The target is a FAS1 domain-containing protein from Dothideomycetes.

Target sequence: MKSFTTTAILSLTVAAYAAPTRNSVRQTPSTCIVATVYNPDVAQIEASITQWFSDVVNVNAFLDGVAANSLTTDLATAAQNALTNAQDEPCQLATLSSNAFARAIETAAFDCATEDLMDIFGVHVIDNLNLIIANPTNTQIVTQAVNDINQFRCCNVLTDATILWLDNAADNGLVGTVQTDAPREQACSAIQCTQKCTGFDNGVFGTVTV

Starting minibinder: MVSKLYVIVGGKTIEIEIKSGEDLEGFKKLEKIALENKDSPPITVEAQKDNPWLFVYANYVRRLHPDINIEIEEID

Backbone model:
């Protein structure tokens, strides 16, 4: 019994292709204060660094206000405002991540800072802000969340942002035009860090270990 | 929250799921697909514009592998 000509039939599985499943109906709430720009020009890079600096300042003010018991709104409202700014930081990272400047030292520090933020930002900053918003009267949860936010901002996020801002500013003639040193919340003065990413070639960034 | 990258290569579309709380898993999946298909250019990565991490992942893979022709496209 051998007449089985199966045919490489066709299988026209070509169809896998036809799905217009990406005809999304928007209504997605934007998480970006300044929209992500793929292939930014110099003015867009300047705007991105400037906005990210503002995001950092606003999150610092929240963390300082919690520590000093000086918030002007209830905790959940203040944490939501901080979250709005923190959620914009990945938008600016995405804009700045398209930088293709090719000096080897800058490339290594840039890639390290990017990978570090990919690893820790969501888990240690965003998730903890959401925990505070969901549990504003639970003092133990709030204290633990704020301590974890401070640990990873002071030791990772603020240094990583500085690396990315300096690299983009150097590549685009913006040194001295934009702020490139991430300001630090007061809690950072009491936190010991091991710097993960090595320095920019201007000697500002430290070694990997203490 | 779950977001998706779509990798178009060799006439097929591969979906990568980015889960909340997963560190670098999405990047590693994208990198693996790019390396496995480096001889089948071009590789197109479609990223939903509402999740900026998708562009961060795609740009990072492209920077690590400049010899692979990776095109990145924004989608809704």
């Amino acid at each position: 019994m051998k007449s089985f000509t199966t045919t490489a039939i066709l299988s026209l599985t070509v169809a896998a292709y036809a799905a217009p499943t990406r005809n999304s109906v928007r209504q997605t709430p934007s998480t970006c204060i300044v929209a992500t720009v793929y292939n930014p020009d110099v003015a867009q890079i300047e705007a991105s660094i400037t906005q990210w600096f503002s995001d950092v300042v606003n999150v610092n003010a929240f963390l300082d206000g919690v520590a000093a018991n000086s918030l002007t709104t209830d905790l959940a409202t203040a944490a939501q405002n901080a979250l709005t700014n923190a959620q914009d930081e990945p938008c600016q990272l995405a804009t700045l991540s398209s930088n293709a400047f090719a000096r080897a030292i800058e490339t290594a520090a840039f890639d390290c800072a990017t990978e570090d933020l990919m690893d820790i930002f969501g888990v240690h900053v965003i998730d903890n802000l959401n925990l505070i918003i969901a549990n504003p009267t639970n003092t133990q949860i709030v204290t633990q969340a704020v301590n974890d936010i401070n640990q990873f901002r002071c030791c990772n996020v603020l240094t990583d942002a500085t690396i990315l801002w300096l690299d983009n500013a150097a590549d685009n003639g913006l040194v001295g035009t934009v702020q490139t040193d991430a300001p630090r919340e007061q809690a950072c003065s009491a936190i010991q860090c091991t710097q993960k990413c090595t320095g920019f070639d201007n000697g500002v960034f430290g070694t990997v270990t203490v | 929250m779950v977001s998706k990258l779509y990798v178009i290569v060799g006439g097929k579309t591969i979906e990568i799921e980015i889960k909340s709380g997963e560190d670098l898993e999405g990047f590693k999946k994208l990198e693996k697909i790019a390396l496995e298909n480096k001889d089948s250019p071009p590789i197109t990565v479609e990223a939903q514009k509402d999740n900026p991490w998708l562009f961060v992942y795609a740009n990072y893979v492209r920077r690590l592998h400049p010899d692979i022709n990776i095109e990145i496209e924004e989608i809704d």

All structures and binding effects described here are computed, and none has been measured.

## Variant 1: T13E

T13E has a neutral predicted influence on binding, so the starting design remains the reference, the best design so far. The pose shifts, but neither threonine nor glutamate at this strand 2 position makes lasting contact with the target.

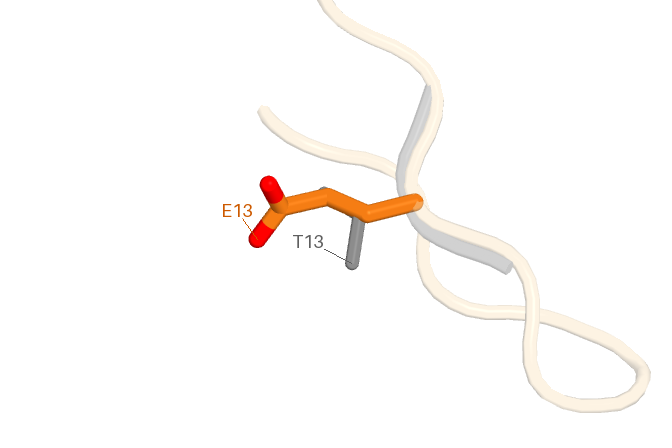
T13E, overlaid on the new pose, with the old side chain gray and the new orange; target residues, blue in other close-ups, are too distant to draw. In every panel, a dashed line is a polar contact in that particular model; a bond that most other predictions lack is treated as absent in the text.

## Variant 2: S20E, F55L, Y57M

S20E, F55L and Y57M together are a predicted improvement and become the reference. On helix 2, Leu55 sits against target Tyr38 and Ala94, which phenylalanine only grazed, while Met57 touches target Met118 less than tyrosine did. Loop residue 20 loses a faint contact with target Asp127, and binder Asn59 gains a hydrogen bond to target Ser98. Smaller side chains may seat the helix better, but no replacement is tested alone.

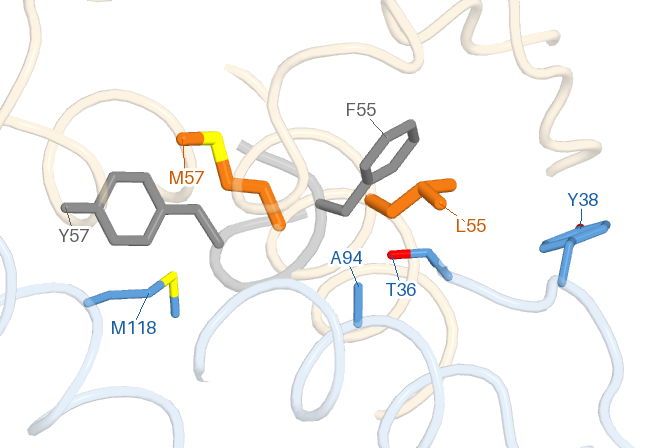
F55L and Y57M with target Thr36, Tyr38, Ala94 and Met118.

## Variant 3: P52I

Carrying P52I, the binder is predicted to bind far worse than the reference. Pro52 in helix 2 rests against target Pro90 and Cys91, whereas the variant cannot be placed reliably. Proline's compact ring may provide a fit or backbone shape that branched isoleucine cannot.

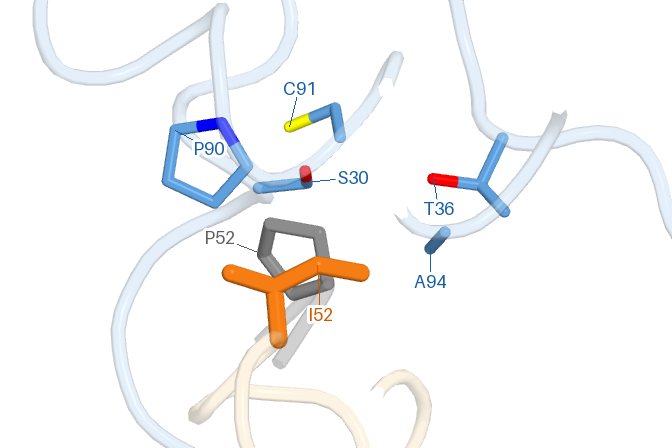
P52I with target Ser30, Thr36, Pro90, Cys91 and Ala94.

## Variant 4: I14V, R62H

The I14V, R62H variant shows a computed loss in affinity. Position 14 stays off the interface. Binder Arg62 hydrogen-bonds to target Tyr38, but histidine only brushes target Phe101, probably lacking the reach. Binder Asn59 also trades its bond to target Ser98 for one to the Ala94 backbone.

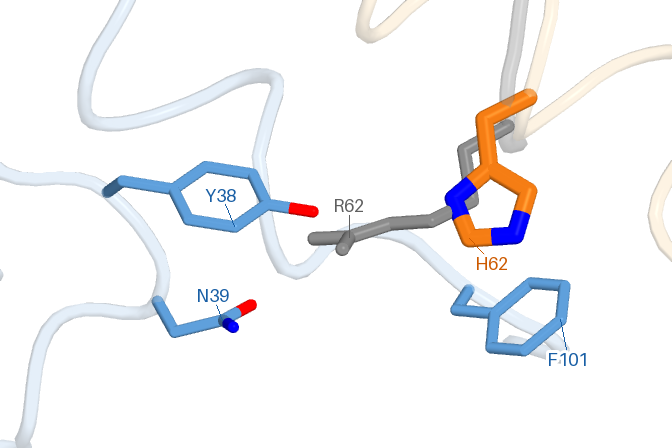
R62H with target Tyr38, Asn39 and Phe101.

## Variant 5: Y60S

If Y60S is made, the binder is expected to bind far better, and this becomes the reference. Tyr60 on helix 2 contacts target Asp111, Thr114, Glu115 and Met118, hydrogen-bonding to Glu115 and the Asp111 backbone. Serine merely grazes Thr114 and Met118, but in the shifted pose binder Phe27 reaches Glu115 and binder Leu64 reaches Asp111. Despite its contacts, the bulky ring may have held its neighbours away from the target.

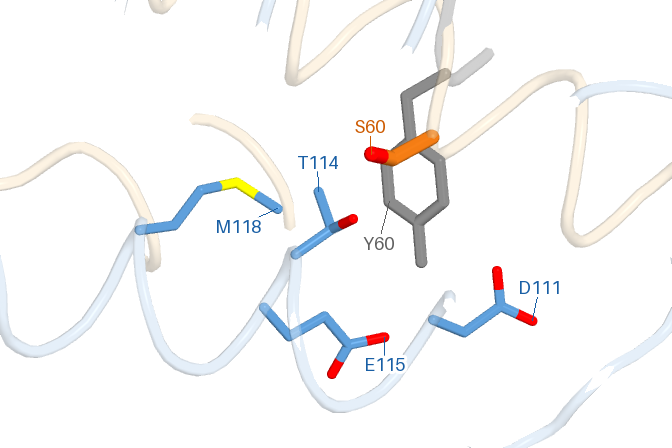
Y60S with target Asp111, Thr114, Glu115 and Met118.

## Variant 6: P52F, S60M, I75W

By the model's reckoning, P52F, S60M and I75W make a far weaker binder, with no dependable pose. Ile75 lies outside the interface, so likelier causes are losing the proline beside target Pro90 and Cys91 or returning bulk to position 60.

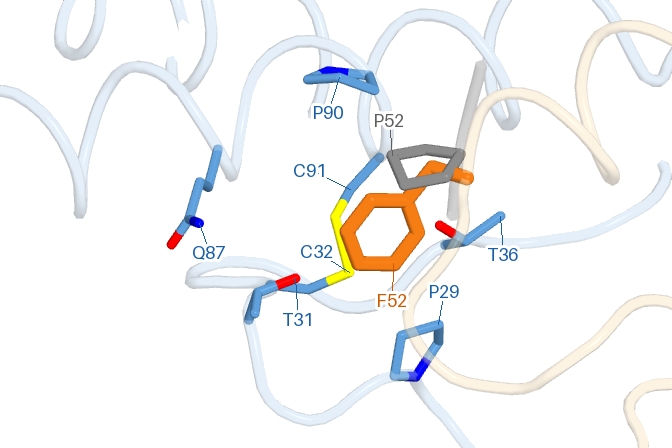
P52F with nearby target residues, including Gln87, Pro90 and Cys91.

## Variant 7: E46M, L55I, R63Y

E46M, L55I and R63Y strongly disfavor predicted binding, leaving the pose uncertain. In the reference, binder Glu46 pairs with target Arg22, Leu55 meets target Tyr38 and Ala94, and Arg63 lies against target Phe110 while pairing with Asp111. Uncharged replacements cannot keep either salt bridge, though each one's share of the loss is unknown.

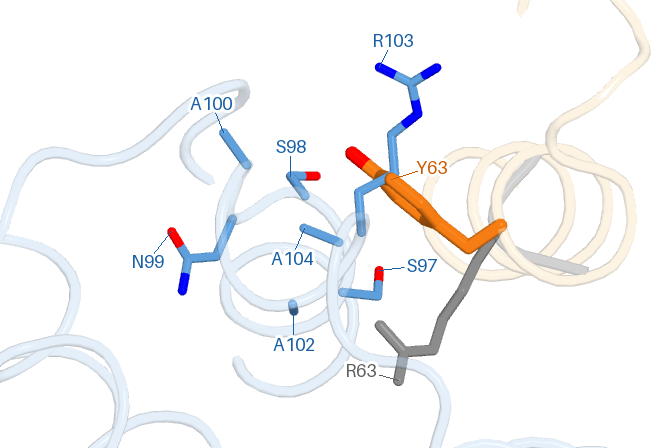
R63Y laid onto the earlier pose, with target residues including Ser97, Asn99 and Arg103.

## Variant 8: D23Y, E46K

D23Y with E46K is a neutral change in the predictions and is not kept. Tyr23 on helix 1 contacts target Met118, as aspartate did. Lys46 on strand 3 gives up the salt bridge to target Arg22, suggesting that this pairing is dispensable.

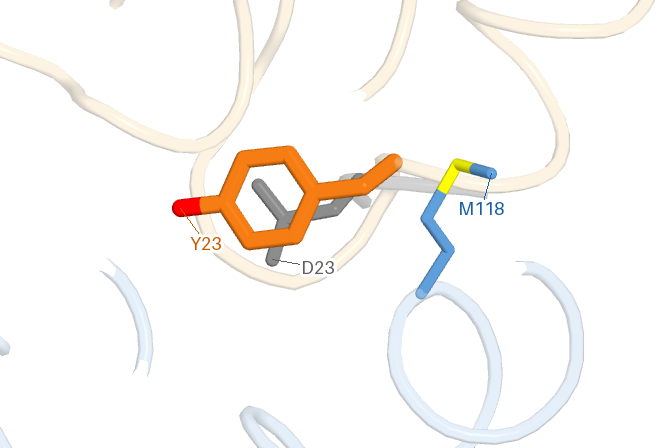
D23Y with target Met118.

## Variant 9: L24N, D50L, I75T

With L24N, D50L and I75T, the binder is predicted to bind worse than the reference. Asn24 keeps leucine's contacts with target Met118 and Asp119 and adds a hydrogen bond to Asp119. Leu50 only skims target Thr28 and Pro29, and position 75 remains out of contact. The new bond may not repay the cost of putting a polar group against methionine.

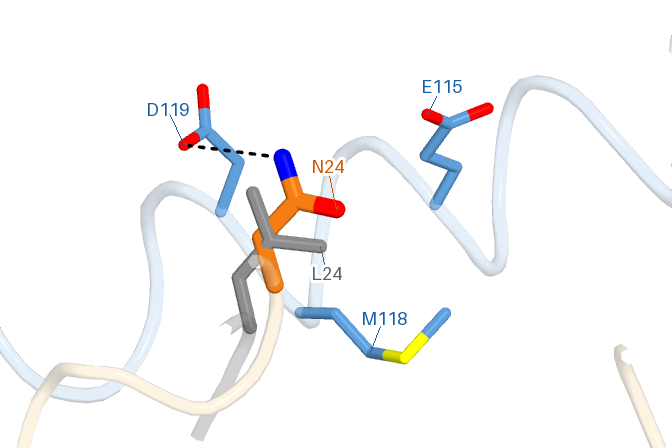
L24N with target Glu115, Met118 and Asp119.

## Variant 10: I8Y, F27I, V56M

The I8Y, F27I, V56M variant shows a large computed loss in affinity and has no trustworthy pose. In the reference, Phe27 covers target Glu115 and Met118, and Val56 nestles against target Leu93, Ala94 and Met118. Reshaping either could spoil the fit, while replacing Ile8, away from the interface, could disturb the fold.

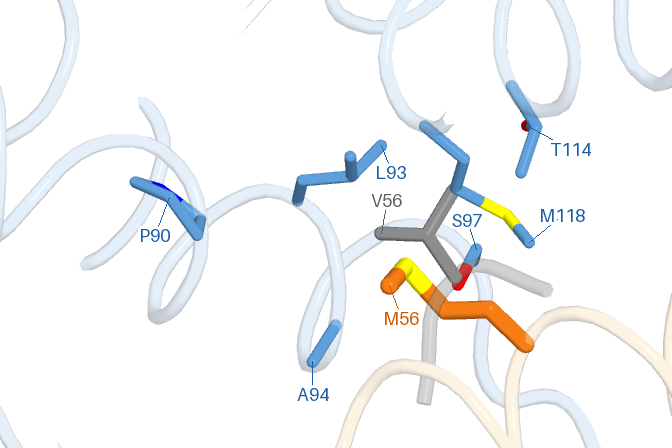
V56M with target residues including Leu93, Ala94 and Met118.

## Variant 11: K29P, Q48P, L55F

If K29P, Q48P and L55F are made, binding is expected to be far worse. Phe55 retains leucine's contacts with target Tyr38 and Ala94 and adds Thr36, while binder Asp23 leaves target Met118. These contacts hardly explain the loss. Neither proline engages the target, but they may distort helix 1 and strand 3.

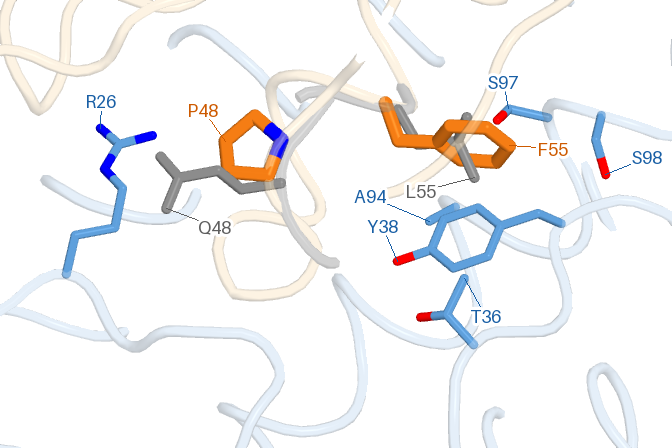
L55F and Q48P with target residues including Thr36, Tyr38 and Ala94.

## Variant 12: S60T, E74A

As modelled, S60T with E74A binds about as well as the reference, which stays. Thr60 sits more firmly against target Met118 than serine does. Ala74 still touches target Tyr38, although binder Ile72 loses its packing and backbone hydrogen bond there.

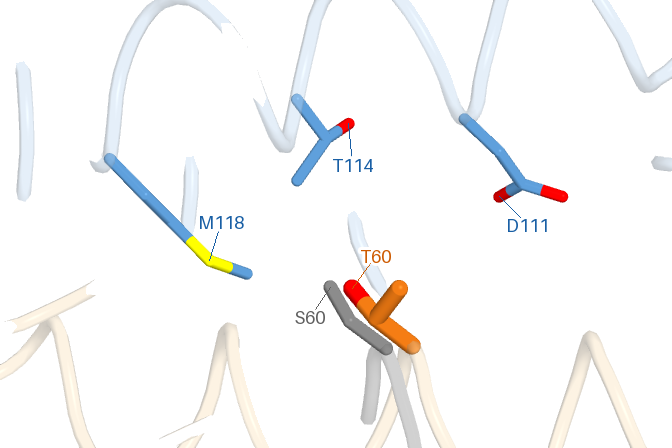
S60T with target Asp111, Thr114 and Met118.

## Variant 13: E74A

E74A alone has a neutral predicted influence and is not kept. Both side chains on strand 4 contact target Tyr38, so the charge appears unnecessary. This also suggests that Thr60 is tolerated in the previous variant.

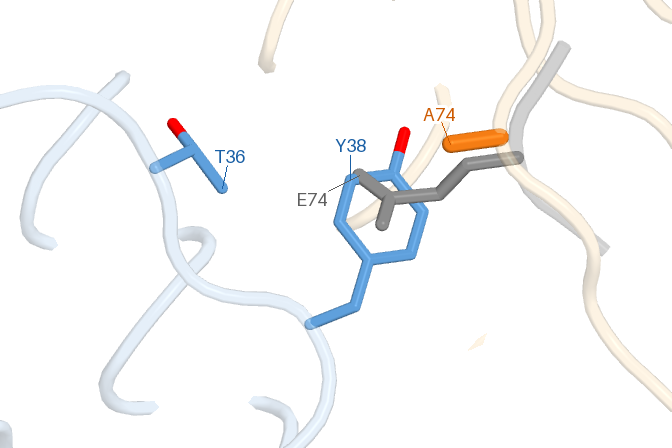
E74A with target Thr36 and Tyr38.

## Variant 14: I18V, L64K

I18V with L64K is a predicted improvement and becomes the reference. Lys64 on helix 2 preserves leucine's contact with target Asp111 and adds a salt bridge to Glu115. Position 18 stays off the interface, so a positive charge beside this acidic patch is the likelier explanation, though it is not isolated.

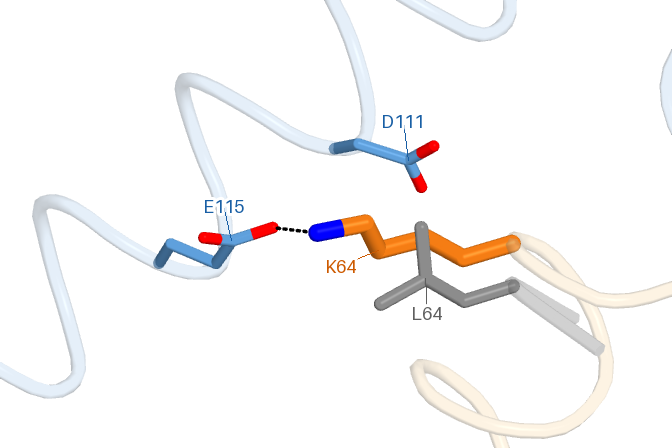
L64K with target Asp111 and Glu115.

## Variant 15: L24G, L55R, K64R

Carrying L24G, L55R and K64R, the binder is predicted to bind far worse. Gly24 exchanges leucine's packing against target Glu115, Met118 and Asp119 for a backbone hydrogen bond to Met118. Arg55 keeps target Tyr38 but loses Ala94, and Arg64 keeps the salt bridge but loses target Asp111. Binder Ile72 also leaves Tyr38. The combined loss of packing is a plausible cause.

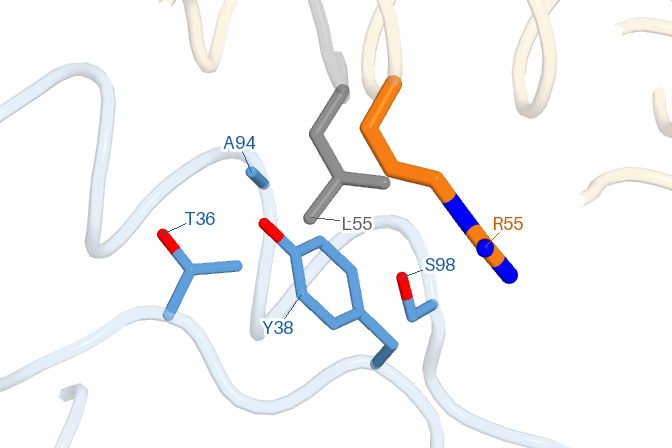
L55R with target Thr36, Tyr38, Ala94 and Ser98.

## Variant 16: D50E

D50E gives essentially no change in computed affinity, and the reference stays. Aspartate in this binder loop only brushes target Thr28, and glutamate makes no lasting contact, consistent with a peripheral position.

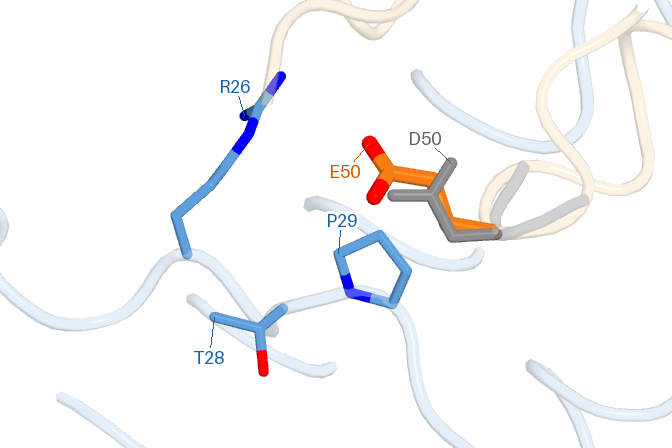
D50E with target Arg26, Thr28 and Pro29.

## Variant 17: G21D, F27W, R63K

If G21D, F27W and R63K are made, the binder is expected to bind far worse. Asp21 brings negative charge near target Asp127, and Trp27 keeps target Met118 but loses Glu115. Lys63 still touches target Phe110 and Asp111, but lacks arginine's salt bridge, its Phe101 contact and its hydrogen bond to the Ser97 backbone. Binder Lys64 loses its salt bridge too, so poorer charge matching probably contributes.

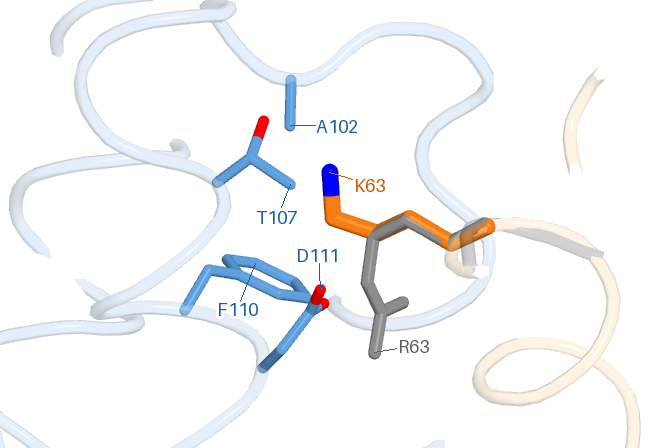
R63K, with the old binder laid onto the new pose, beside target Ala102, Thr107, Phe110 and Asp111.

## Variant 18: W53M, L55H, E74V

By the model's reckoning, W53M, L55H and E74V make a weaker binder. Trp53 spans target Pro90, Leu93, Leu117, Met118 and Phe121, whereas methionine reaches only Leu93 and Met118. His55 loses target Ala94, and binder residues 72 and 74 leave target Tyr38. Thinner hydrophobic coverage may account for the loss.

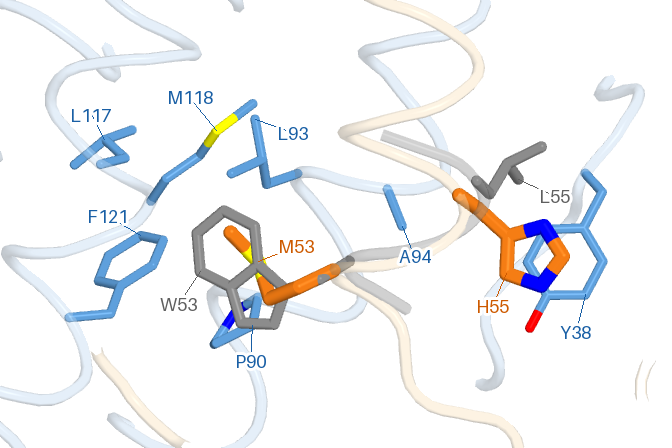
W53M and L55H with target residues including Tyr38, Leu93, Met118 and Phe121.

## What the target wants

The best design is variant 14, carrying I18V, S20E, F55L, Y57M, Y60S and L64K. It is predicted to bind far better than the start, with a confidently modelled interface.

Final sequence: MVSKLYVIVGGKTIEIEVKEGEDLEGFKKLEKIALENKDSPPITVEAQKDNPWLLVMANSVRRKHPDINIEIEEID

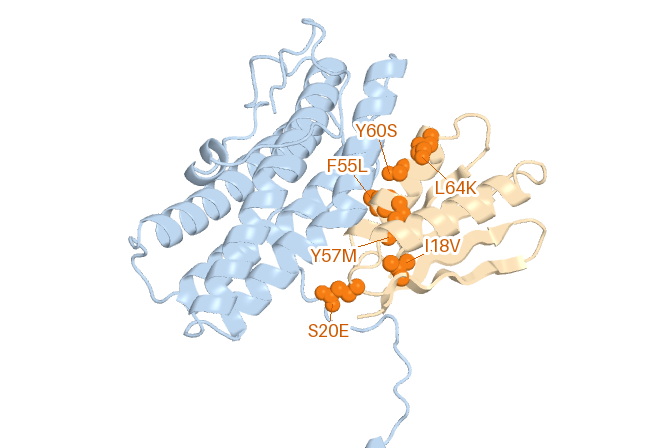
The final complex, with the target pale blue, the binder pale orange and side chains that differ from the start as orange spheres.

The predictions favor a closely fitting hydrophobic face on binder helix 2: proline at 52 against target Pro90 and Cys91, tryptophan at 53 across the patch around target Leu93 and Phe121, and modest aliphatic side chains at 55 and 56 beside target Ala94. From helix 1, Leu24 and Phe27 help cover target Met118. Position 60 does best small, as serine or threonine.

They also favor arginine at 62, modelled earlier reaching target Tyr38, and binder Arg63 and Lys64 paired with target Asp111 and Glu115. Binder positions 13, 23, 46, 50 and 74 appear tolerant.

The clearest things to avoid are replacing Pro52 and placing a bulky ring at 60. Combined replacements also argue, less directly, against polar residues at 24 or 55, added negative charge at 21, and new prolines within helices or strands.